# Tuning a nanobody against a DUF1488 protein

The target is a DUF1488 domain-containing protein from Burkholderiaceae, and the binder is a 117-residue nanobody. Every structure and binding effect described here is a computational prediction, not a measurement.

Target sequence: MTSKLSINATISADRASVSFVAFTREREIQCNITRKALEQCFWAPAGASDERLLKALSDGYERISARVHRKFLAHPSNSIHLDVMDFSS

Starting design: QVQLQESGGGLVEAGGSLRLSCLGSGLTSRIKRRGWFRQAPGKEREFVASIYVSSGRTNYADSVKGRFTISRDNAKNTVYLQMSSLKPEDTAVYYCAGELRSGLMVWGQGTQVTVSS

Here is the predicted structure of the unmutated complex.
């Protein structure tokens, strides 16, 4: 299954983040990734349209979901926030 | 293992041109998309341009469209950024980047471009 087909995502009202749901075994995790992360660490240009921002999320979803899982294992939570520091080398 | 190395940065006058190169080494066949980002002092890193390795399809940030051209030479494992009509606001450290088929990003160390007025 490709990540594009599995992602239902909502851009926040202030357009500063994108919310989506990730799943682990028996659990839904409410996730939020900042626009800055998608623009700085993925392929969204600065000021990207909604379409380009969501495409960057979809194209990078394998890396994004892997980070969600790592953060969940470290600090189990129903809600996980991702920002630039989560993808900085 | 994939490594990327930028070259070609330097000092140039406004209105001038400069070409950056990004040499790939190691397992470069695993790279599906290459591109450039830049970071000016006190600013966040931003996307500049990308190119898909197999198709050659390109994409640009609005701020550089019509002035910058990304291209590739797959035989040399090299991606270029031709910068023209340079402005002082183009001053930044330019990083080349590669997206592996796994989705992992590989980054170069950066090359300084300074555009004087």

Numbering runs sequentially along each chain and follows no antibody scheme.

The starting design sits around the target's Trp43, a loop residue. The binder packs against it with Arg33 from CDR1, Ser50 from CDR2, Glu99 and Met105 from CDR3, and framework Phe37 and Phe47. Glu99 also hydrogen bonds to it.

Around this cluster, binder Arg33 forms a salt bridge with target Asp59, and binder Asn59 hydrogen bonds to target Arg52. In the binder's framework, Glu44 pairs with target Lys36, and both Glu44 and Arg45 hydrogen bond to target Gln40. Each trial is built on, and compared with, the best design so far, called the incumbent.

## Trial 1: R33W and E99F

Swapping R33W in CDR1 and E99F in CDR3 gives a design that ranks lower than the start. Both old side chains lie against target Trp43, with Arg33 also bridging to target Asp59 and Glu99 hydrogen bonding to the tryptophan. The aromatic replacements cannot reproduce those polar bonds, which may be the cost, but the variant has no reliable pose to inspect. The start remains the incumbent.

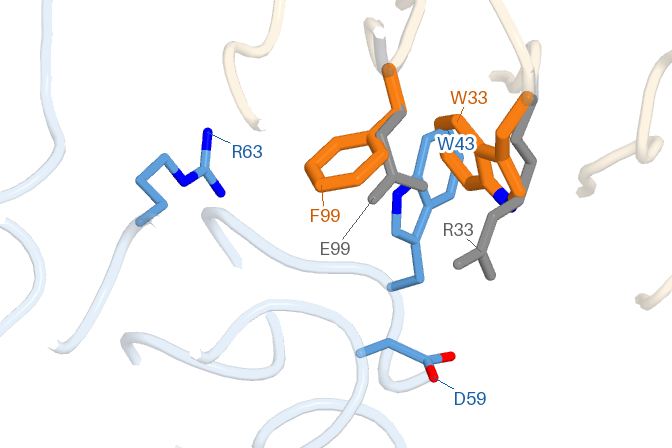
R33W and E99F overlaid on the earlier pose, with old side chains gray, new ones orange, and target Trp43, Asp59 and Arg63 blue. These views use one predicted model apiece and draw its polar contacts as dashes; the text follows the consensus of the predictions, so the two can differ.

## Trial 2: S50Y and L104D

With S50Y in CDR2 and L104D in CDR3, the design ranks higher. Binder Tyr50 meets target Trp43 as the serine does, plausibly with a broader packing surface. Binder position 104 only grazes target Arg63 before and after, though an acid may suit that positive neighbourhood better than leucine. The credit cannot be divided, and both swaps carry forward.

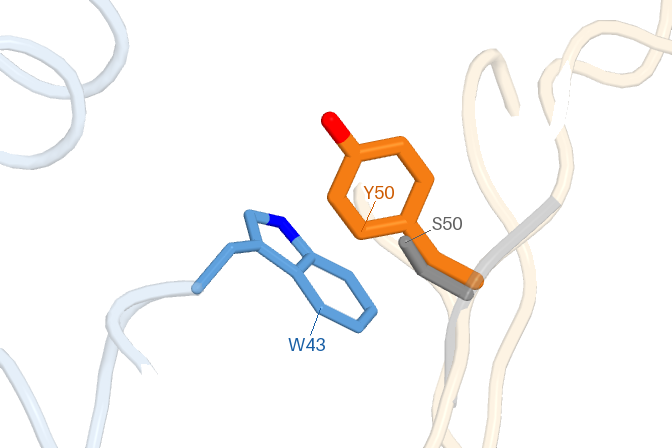
S50Y beside target Trp43.

## Trial 3: Y50V and N59D

The CDR2 pair Y50V and N59D ranks lower than the incumbent. The binder's new aspartate turns a hydrogen bond with target Arg52 into a salt bridge, and Val50 still rests on target Trp43. Losing the aromatic ring may outweigh the new charge pair, although the aspartate could carry a cost of its own. Neither is kept.

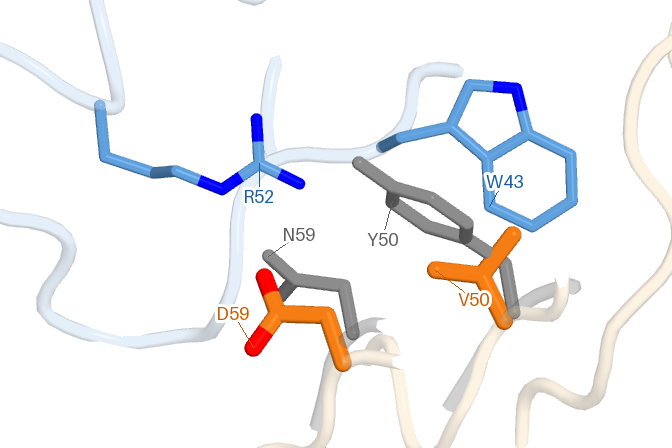
Y50V and N59D with target Trp43 and Arg52.

## Trial 4: Y50K

Y50K alone ranks far lower. The incumbent's tyrosine packs against target Trp43, whereas the lysine variant cannot be placed with confidence. A flexible, charged chain is probably a poor substitute for a ring here, since burying a charge means stripping away its water.

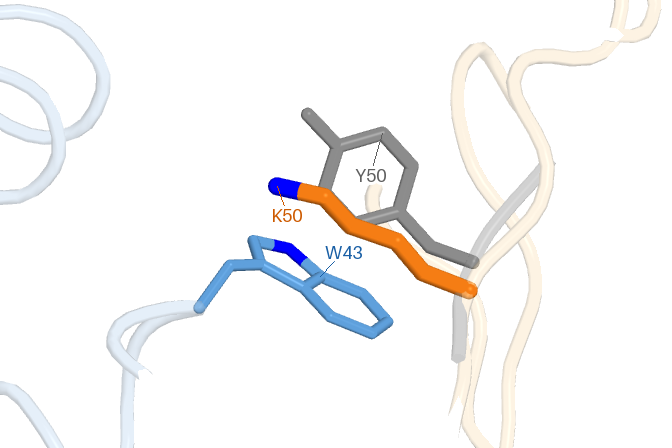
Y50K next to target Trp43.

## Trial 5: R33V

The CDR1 swap R33V yields a much lower rank. Binder Arg33 lies on target Trp43 and pairs with target Asp59, though it also sits near the like charge of target Lys55. Valine removes that repulsion, yet no dependable pose emerges. The arginine's reach, its charge or both seem to matter more.

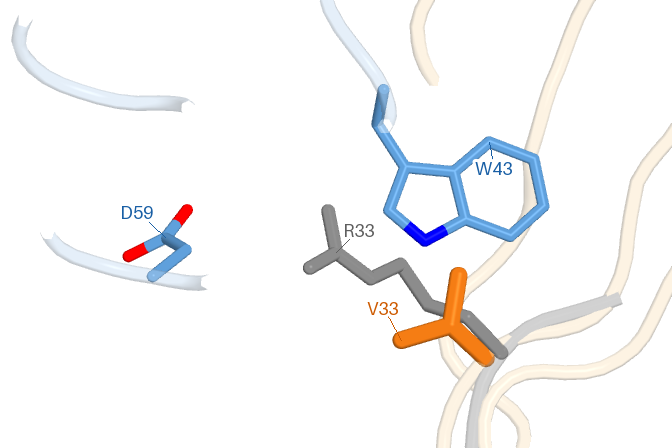
R33V with target Trp43 and Asp59.

## Trial 6: A97I and M105N

Together, A97I and M105N in CDR3 rank lower. Binder Ile97 packs against target Trp43, which alanine only brushes. However, Met105's packing on target Trp43 and Arg63 gives way to an asparagine that scarcely reaches target Cys41 and Arg63, and binder Glu99 loses its hydrogen bond to Trp43.

New contacts appear from binder Phe37 to target Gln40, and from binder Tyr60 and Asp62 to target Arg52, but they apparently do not compensate. Both swaps are dropped.

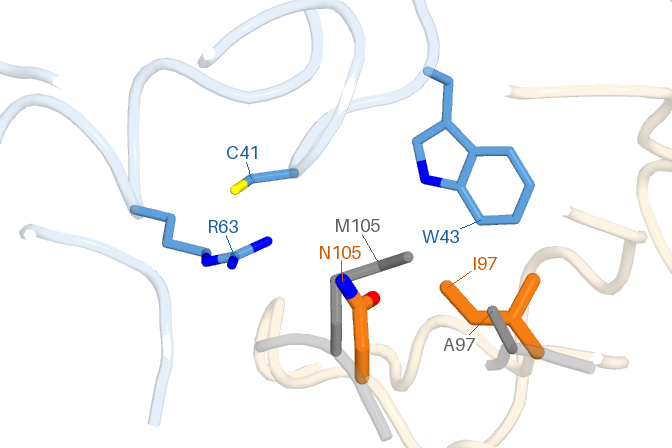
A97I and M105N among target Cys41, Trp43 and Arg63.

## Trial 7: G35Y and Y52I

Combining G35Y in CDR1 with Y52I in CDR2 sends the design far lower in rank. In the incumbent, Gly35 lightly touches target Trp43, and Tyr52 skims target Lys55 and Asp59. The variant's pose is uncertain. A ring in place of glycine could crowd the tryptophan, but this trial cannot separate the swaps.

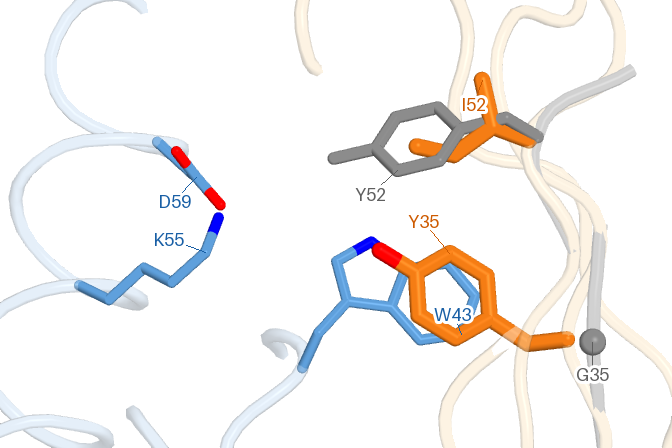
G35Y and Y52I overlaid on the earlier pose, near target Trp43, Lys55 and Asp59.

## Trial 8: Y50W

With Y50W as its only swap, the design ranks far lower. Tyr50's packing against target Trp43 is replaced by no trustworthy arrangement. Being aromatic is evidently not enough: the larger indole may not fit, or the tyrosine's hydroxyl may be missed.

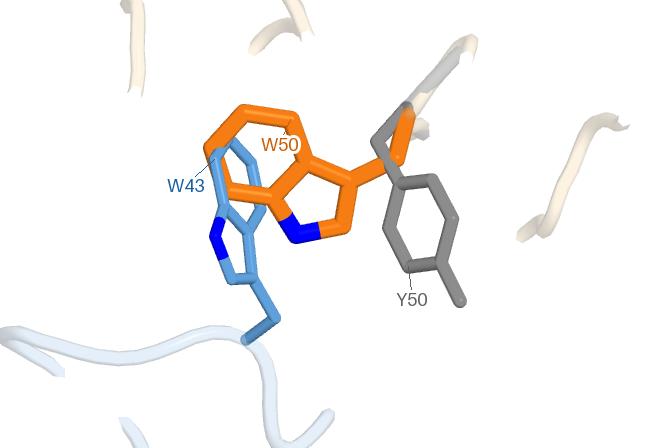
Y50W overlaid on the earlier pose, beside target Trp43.

## Trial 9: R33N

R33N ranks far below the incumbent. The arginine's contacts with target Trp43 and Asp59 have no reliable counterpart in the variant. Polar asparagine fares as poorly as hydrophobic valine, suggesting that a short, neutral side chain is inadequate whatever its polarity.

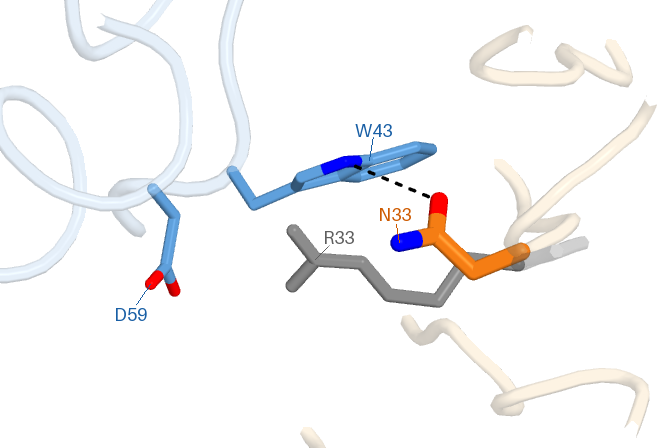
R33N near target Trp43 and Asp59.

## Trial 10: G35D

A far lower rank follows the single swap G35D. Binder Gly35 sits just within reach of target Trp43, and with aspartate there the complex is no longer confidently modelled. Glycine probably leaves room for the target's ring, while aspartate adds both bulk and a charge that is hard to bury.

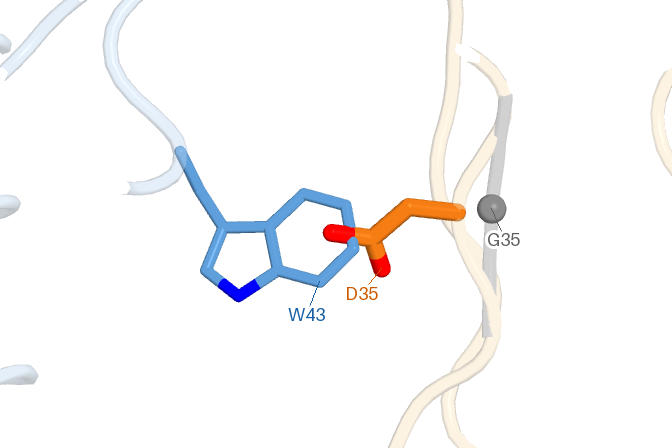
G35D overlaid on the earlier pose, next to target Trp43.

## Trial 11: G35S and G103A

The variant carrying G35S in CDR1 and G103A in CDR3 ranks far lower. These glycines make only glancing contact, with target Trp43 and Arg63 respectively, yet small additions leave no convincing pose. Tight space or a backbone shape that favors glycine could explain this. Position 35 is suspect after G35D, but neither swap is isolated.

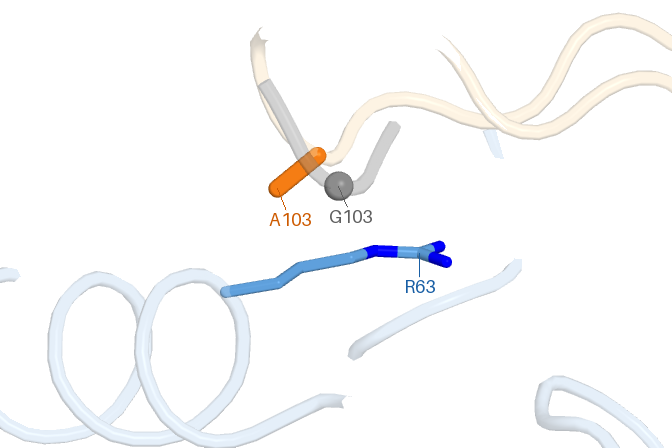
G103A overlaid on the earlier pose, near target Arg63.

## Trial 12: A97S and D104S

Two CDR3 swaps to serine, A97S and D104S, rank lower. Binder position 97 still just brushes target Trp43, and position 104 does the same with target Arg63. The contacts do not explain the drop, and the incumbent stands.

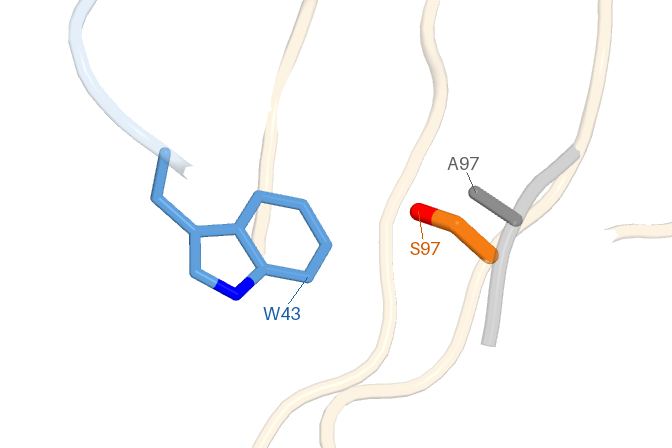
A97S beside target Trp43.

## Trial 13: Y50G and S102Y

Pairing Y50G with the CDR3 swap S102Y produces a far lower rank. Glycine removes the ring that lies against target Trp43, while tyrosine replaces a serine at the fringe of target Glu62. The pose is unreliable. Given the earlier swaps at binder position 50, the missing ring is the likelier cause.

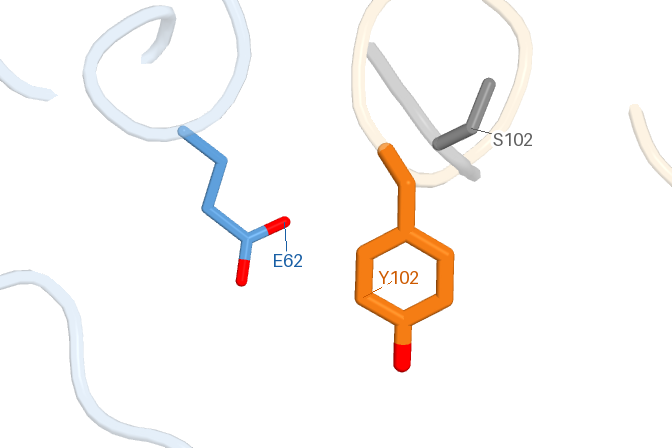
S102Y overlaid on the earlier pose, with target Glu62.

## Trial 14: S102Y

On its own, S102Y ranks higher and joins the incumbent. Binder Tyr102 packs along target Glu62, which serine hardly reaches. This points to Y50G as the damaging swap in the previous trial.

The wider interface adjusts too. Binder Lys32 gains a hydrogen bond to the backbone of target Asp59, binder Phe37 meets target Gln40, and the backbone of binder Tyr60 bonds to target Arg52. Meanwhile, the binder loses Arg33's salt bridge to Asp59, Arg45's hydrogen bond to the Gln40 backbone and Glu99's hydrogen bond to target Trp43. Those bonds therefore appear dispensable in this setting.

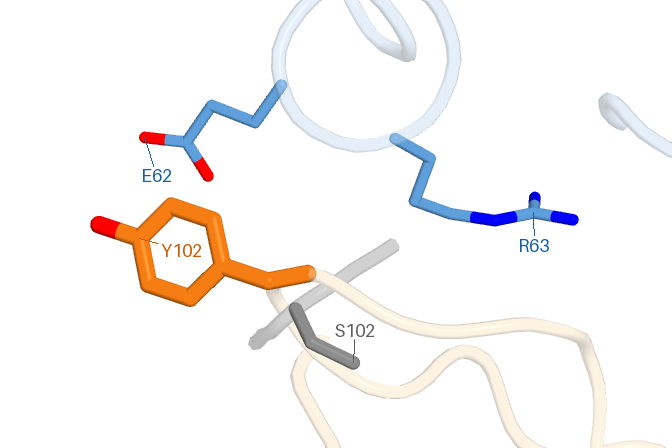
S102Y with target Glu62 and Arg63, the old binder overlaid on the new pose.

## Trial 15: Y50L and E99V

Y50L with E99V ranks far lower than the new incumbent. Before the swaps, both binder residues pack against target Trp43, and Glu99 also forms a salt bridge with target Arg63. Afterwards the nanobody sits differently, with Leu50 on target Phe23 and Val99 on target Glu28. The smaller hydrophobic pair seems unable to hold the original site, though either swap could be responsible.

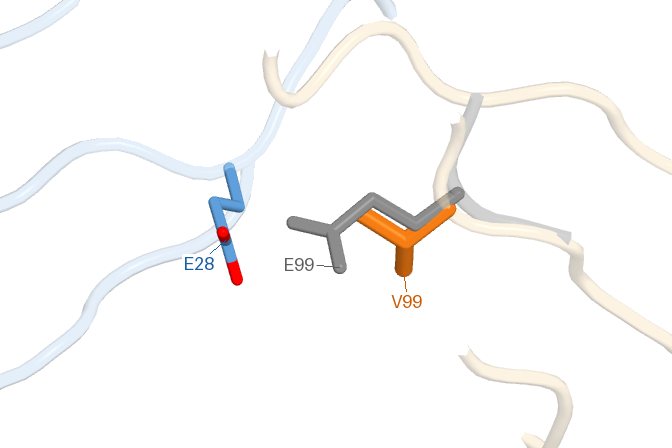
E99V near target Glu28, the old binder overlaid on the new pose.

## Trial 16: Y50W and D104F

When Y50W is combined with D104F, the design ranks far lower. The incumbent's Tyr50 rests on target Trp43, and its Asp104 skirts target Arg63, Asp86 and Phe87. The variant has no credible placement. Because Y50W alone causes a large drop in trial 8, this says little about phenylalanine at binder position 104.

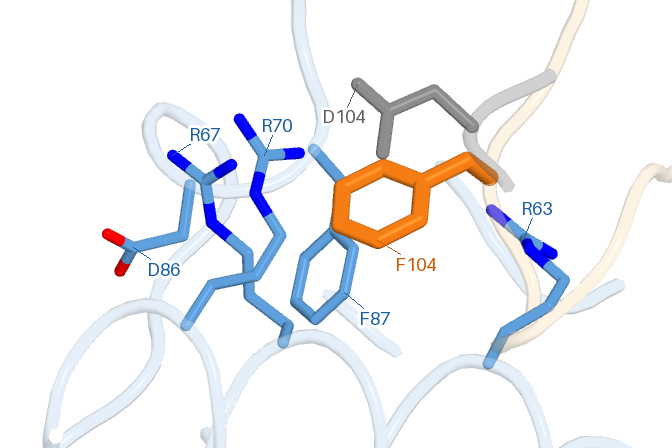
D104F overlaid on the earlier pose, among target Arg63, Arg67, Arg70, Asp86 and Phe87.

## Trial 17: N59V

The CDR2 swap N59V ranks lower. Binder Asn59 hydrogen bonds to target Arg52, while valine has no polar side-chain group and makes only faint contact. Binder Arg57 also ends up near the positive charge of target Lys55. The lost bond and the added repulsion may both contribute, and the asparagine stays.

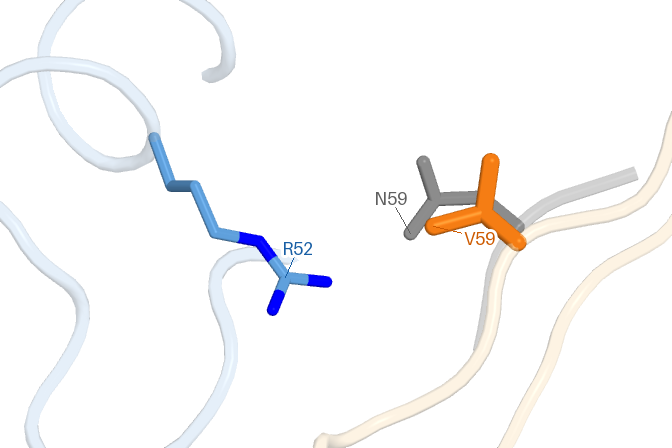
N59V beside target Arg52.

## Trial 18: L100F and G103E

With L100F and G103E in CDR3, the design ranks higher, and both swaps carry forward. Binder Phe100 only grazes target Arg63, as leucine does. Glu103 also touches it lightly, without the backbone hydrogen bond that Gly103 makes. Instead, binder Arg101 gains a backbone-to-backbone hydrogen bond with Arg63.

The loop may settle better, and another acid may suit this arginine-rich helix. Neither new side chain makes a contact that clearly explains the gain, and neither can take sole credit.

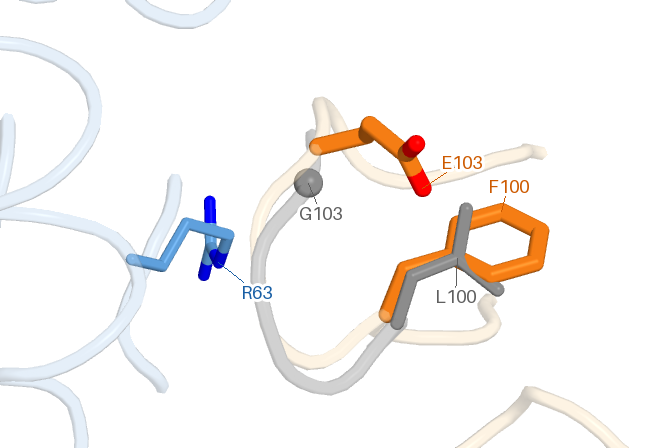
L100F and G103E around target Arg63.

## Trial 19: R33L and R101N

Replacing two arginines, through R33L in CDR1 and R101N in CDR3, leaves the design ranked far lower. Binder Arg33 packs against target Trp43. Binder Arg101 lies along target Glu62 and forms a salt bridge with it, besides its backbone bond to target Arg63. The variant cannot be reliably positioned. Both swaps shorten a side chain and remove a positive charge, so either could be costly, and neither is kept.

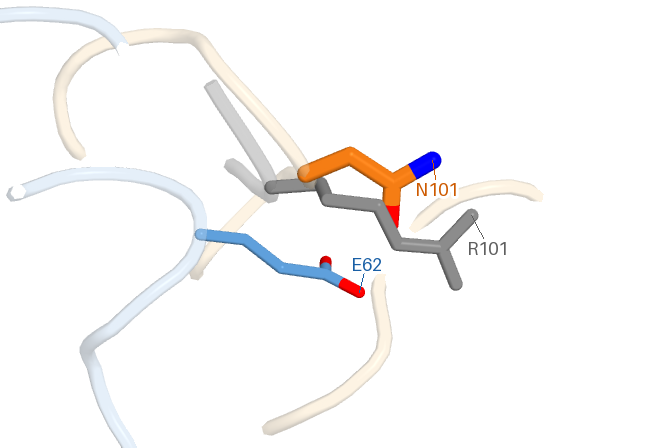
R101N next to target Glu62.

## The final design and what the target wants

The best design overall is the incumbent from trial 18. It carries S50Y, L100F, S102Y, G103E and L104D, ranks far higher than the start, and has a confidently predicted interface.

Final design: QVQLQESGGGLVEAGGSLRLSCLGSGLTSRIKRRGWFRQAPGKEREFVAYIYVSSGRTNYADSVKGRFTISRDNAKNTVYLQMSSLKPEDTAVYYCAGEFRYEDMVWGQGTQVTVSS

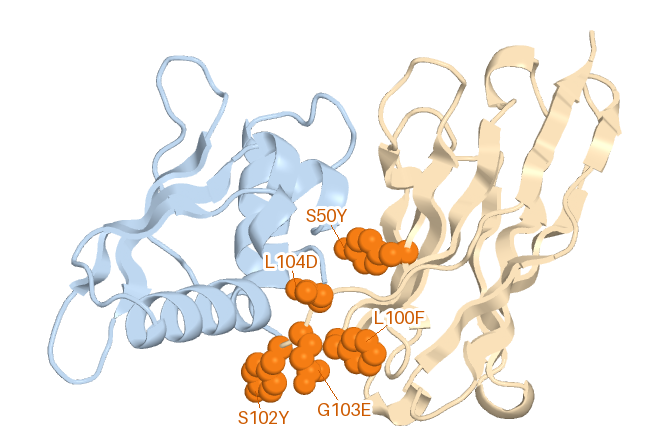
The whole final complex, with the target pale blue, the binder pale orange and side chains that differ from the start as orange spheres.

The predictions favor a closely fitted pocket for target Trp43, lined by binder Arg33, Phe37, Phe47, Tyr50, Glu99 and Met105. Single swaps support arginine at 33, tyrosine at 50 and glycine at nearby 35. Arg33 may be valued for its long packing surface, since the final design lacks its salt bridge. Support for Met105 and Glu99 comes from paired swaps and from their contacts: both pack against target Trp43 and Arg63, and Glu99 ends up hydrogen bonded to the first and charge-paired with the second.

Along the target helix bearing Glu62 through Arg70, the predictions favor a CDR3 with an aromatic ring and complementary charges. Binder Tyr102, the only gain isolated by a single swap, covers target Glu62 and Ala66. Binder Arg101 pairs with Glu62, as does Lys32 from CDR1. Binder Asp104 pairs with target Arg67 and rests against the target's last residues. Elsewhere, target Arg52 is met by polar partners: binder Asn59, Asp62 and the Tyr60 backbone.

The predictions disfavor short, neutral residues at binder position 33, added side chains at 35, and valine in place of the hydrogen-bonding asparagine at 59. At 50, they disfavor lysine, tryptophan and removal of the side chain. Overall, they favor keeping the tryptophan pocket intact while extending CDR3's contact with the neighbouring helix.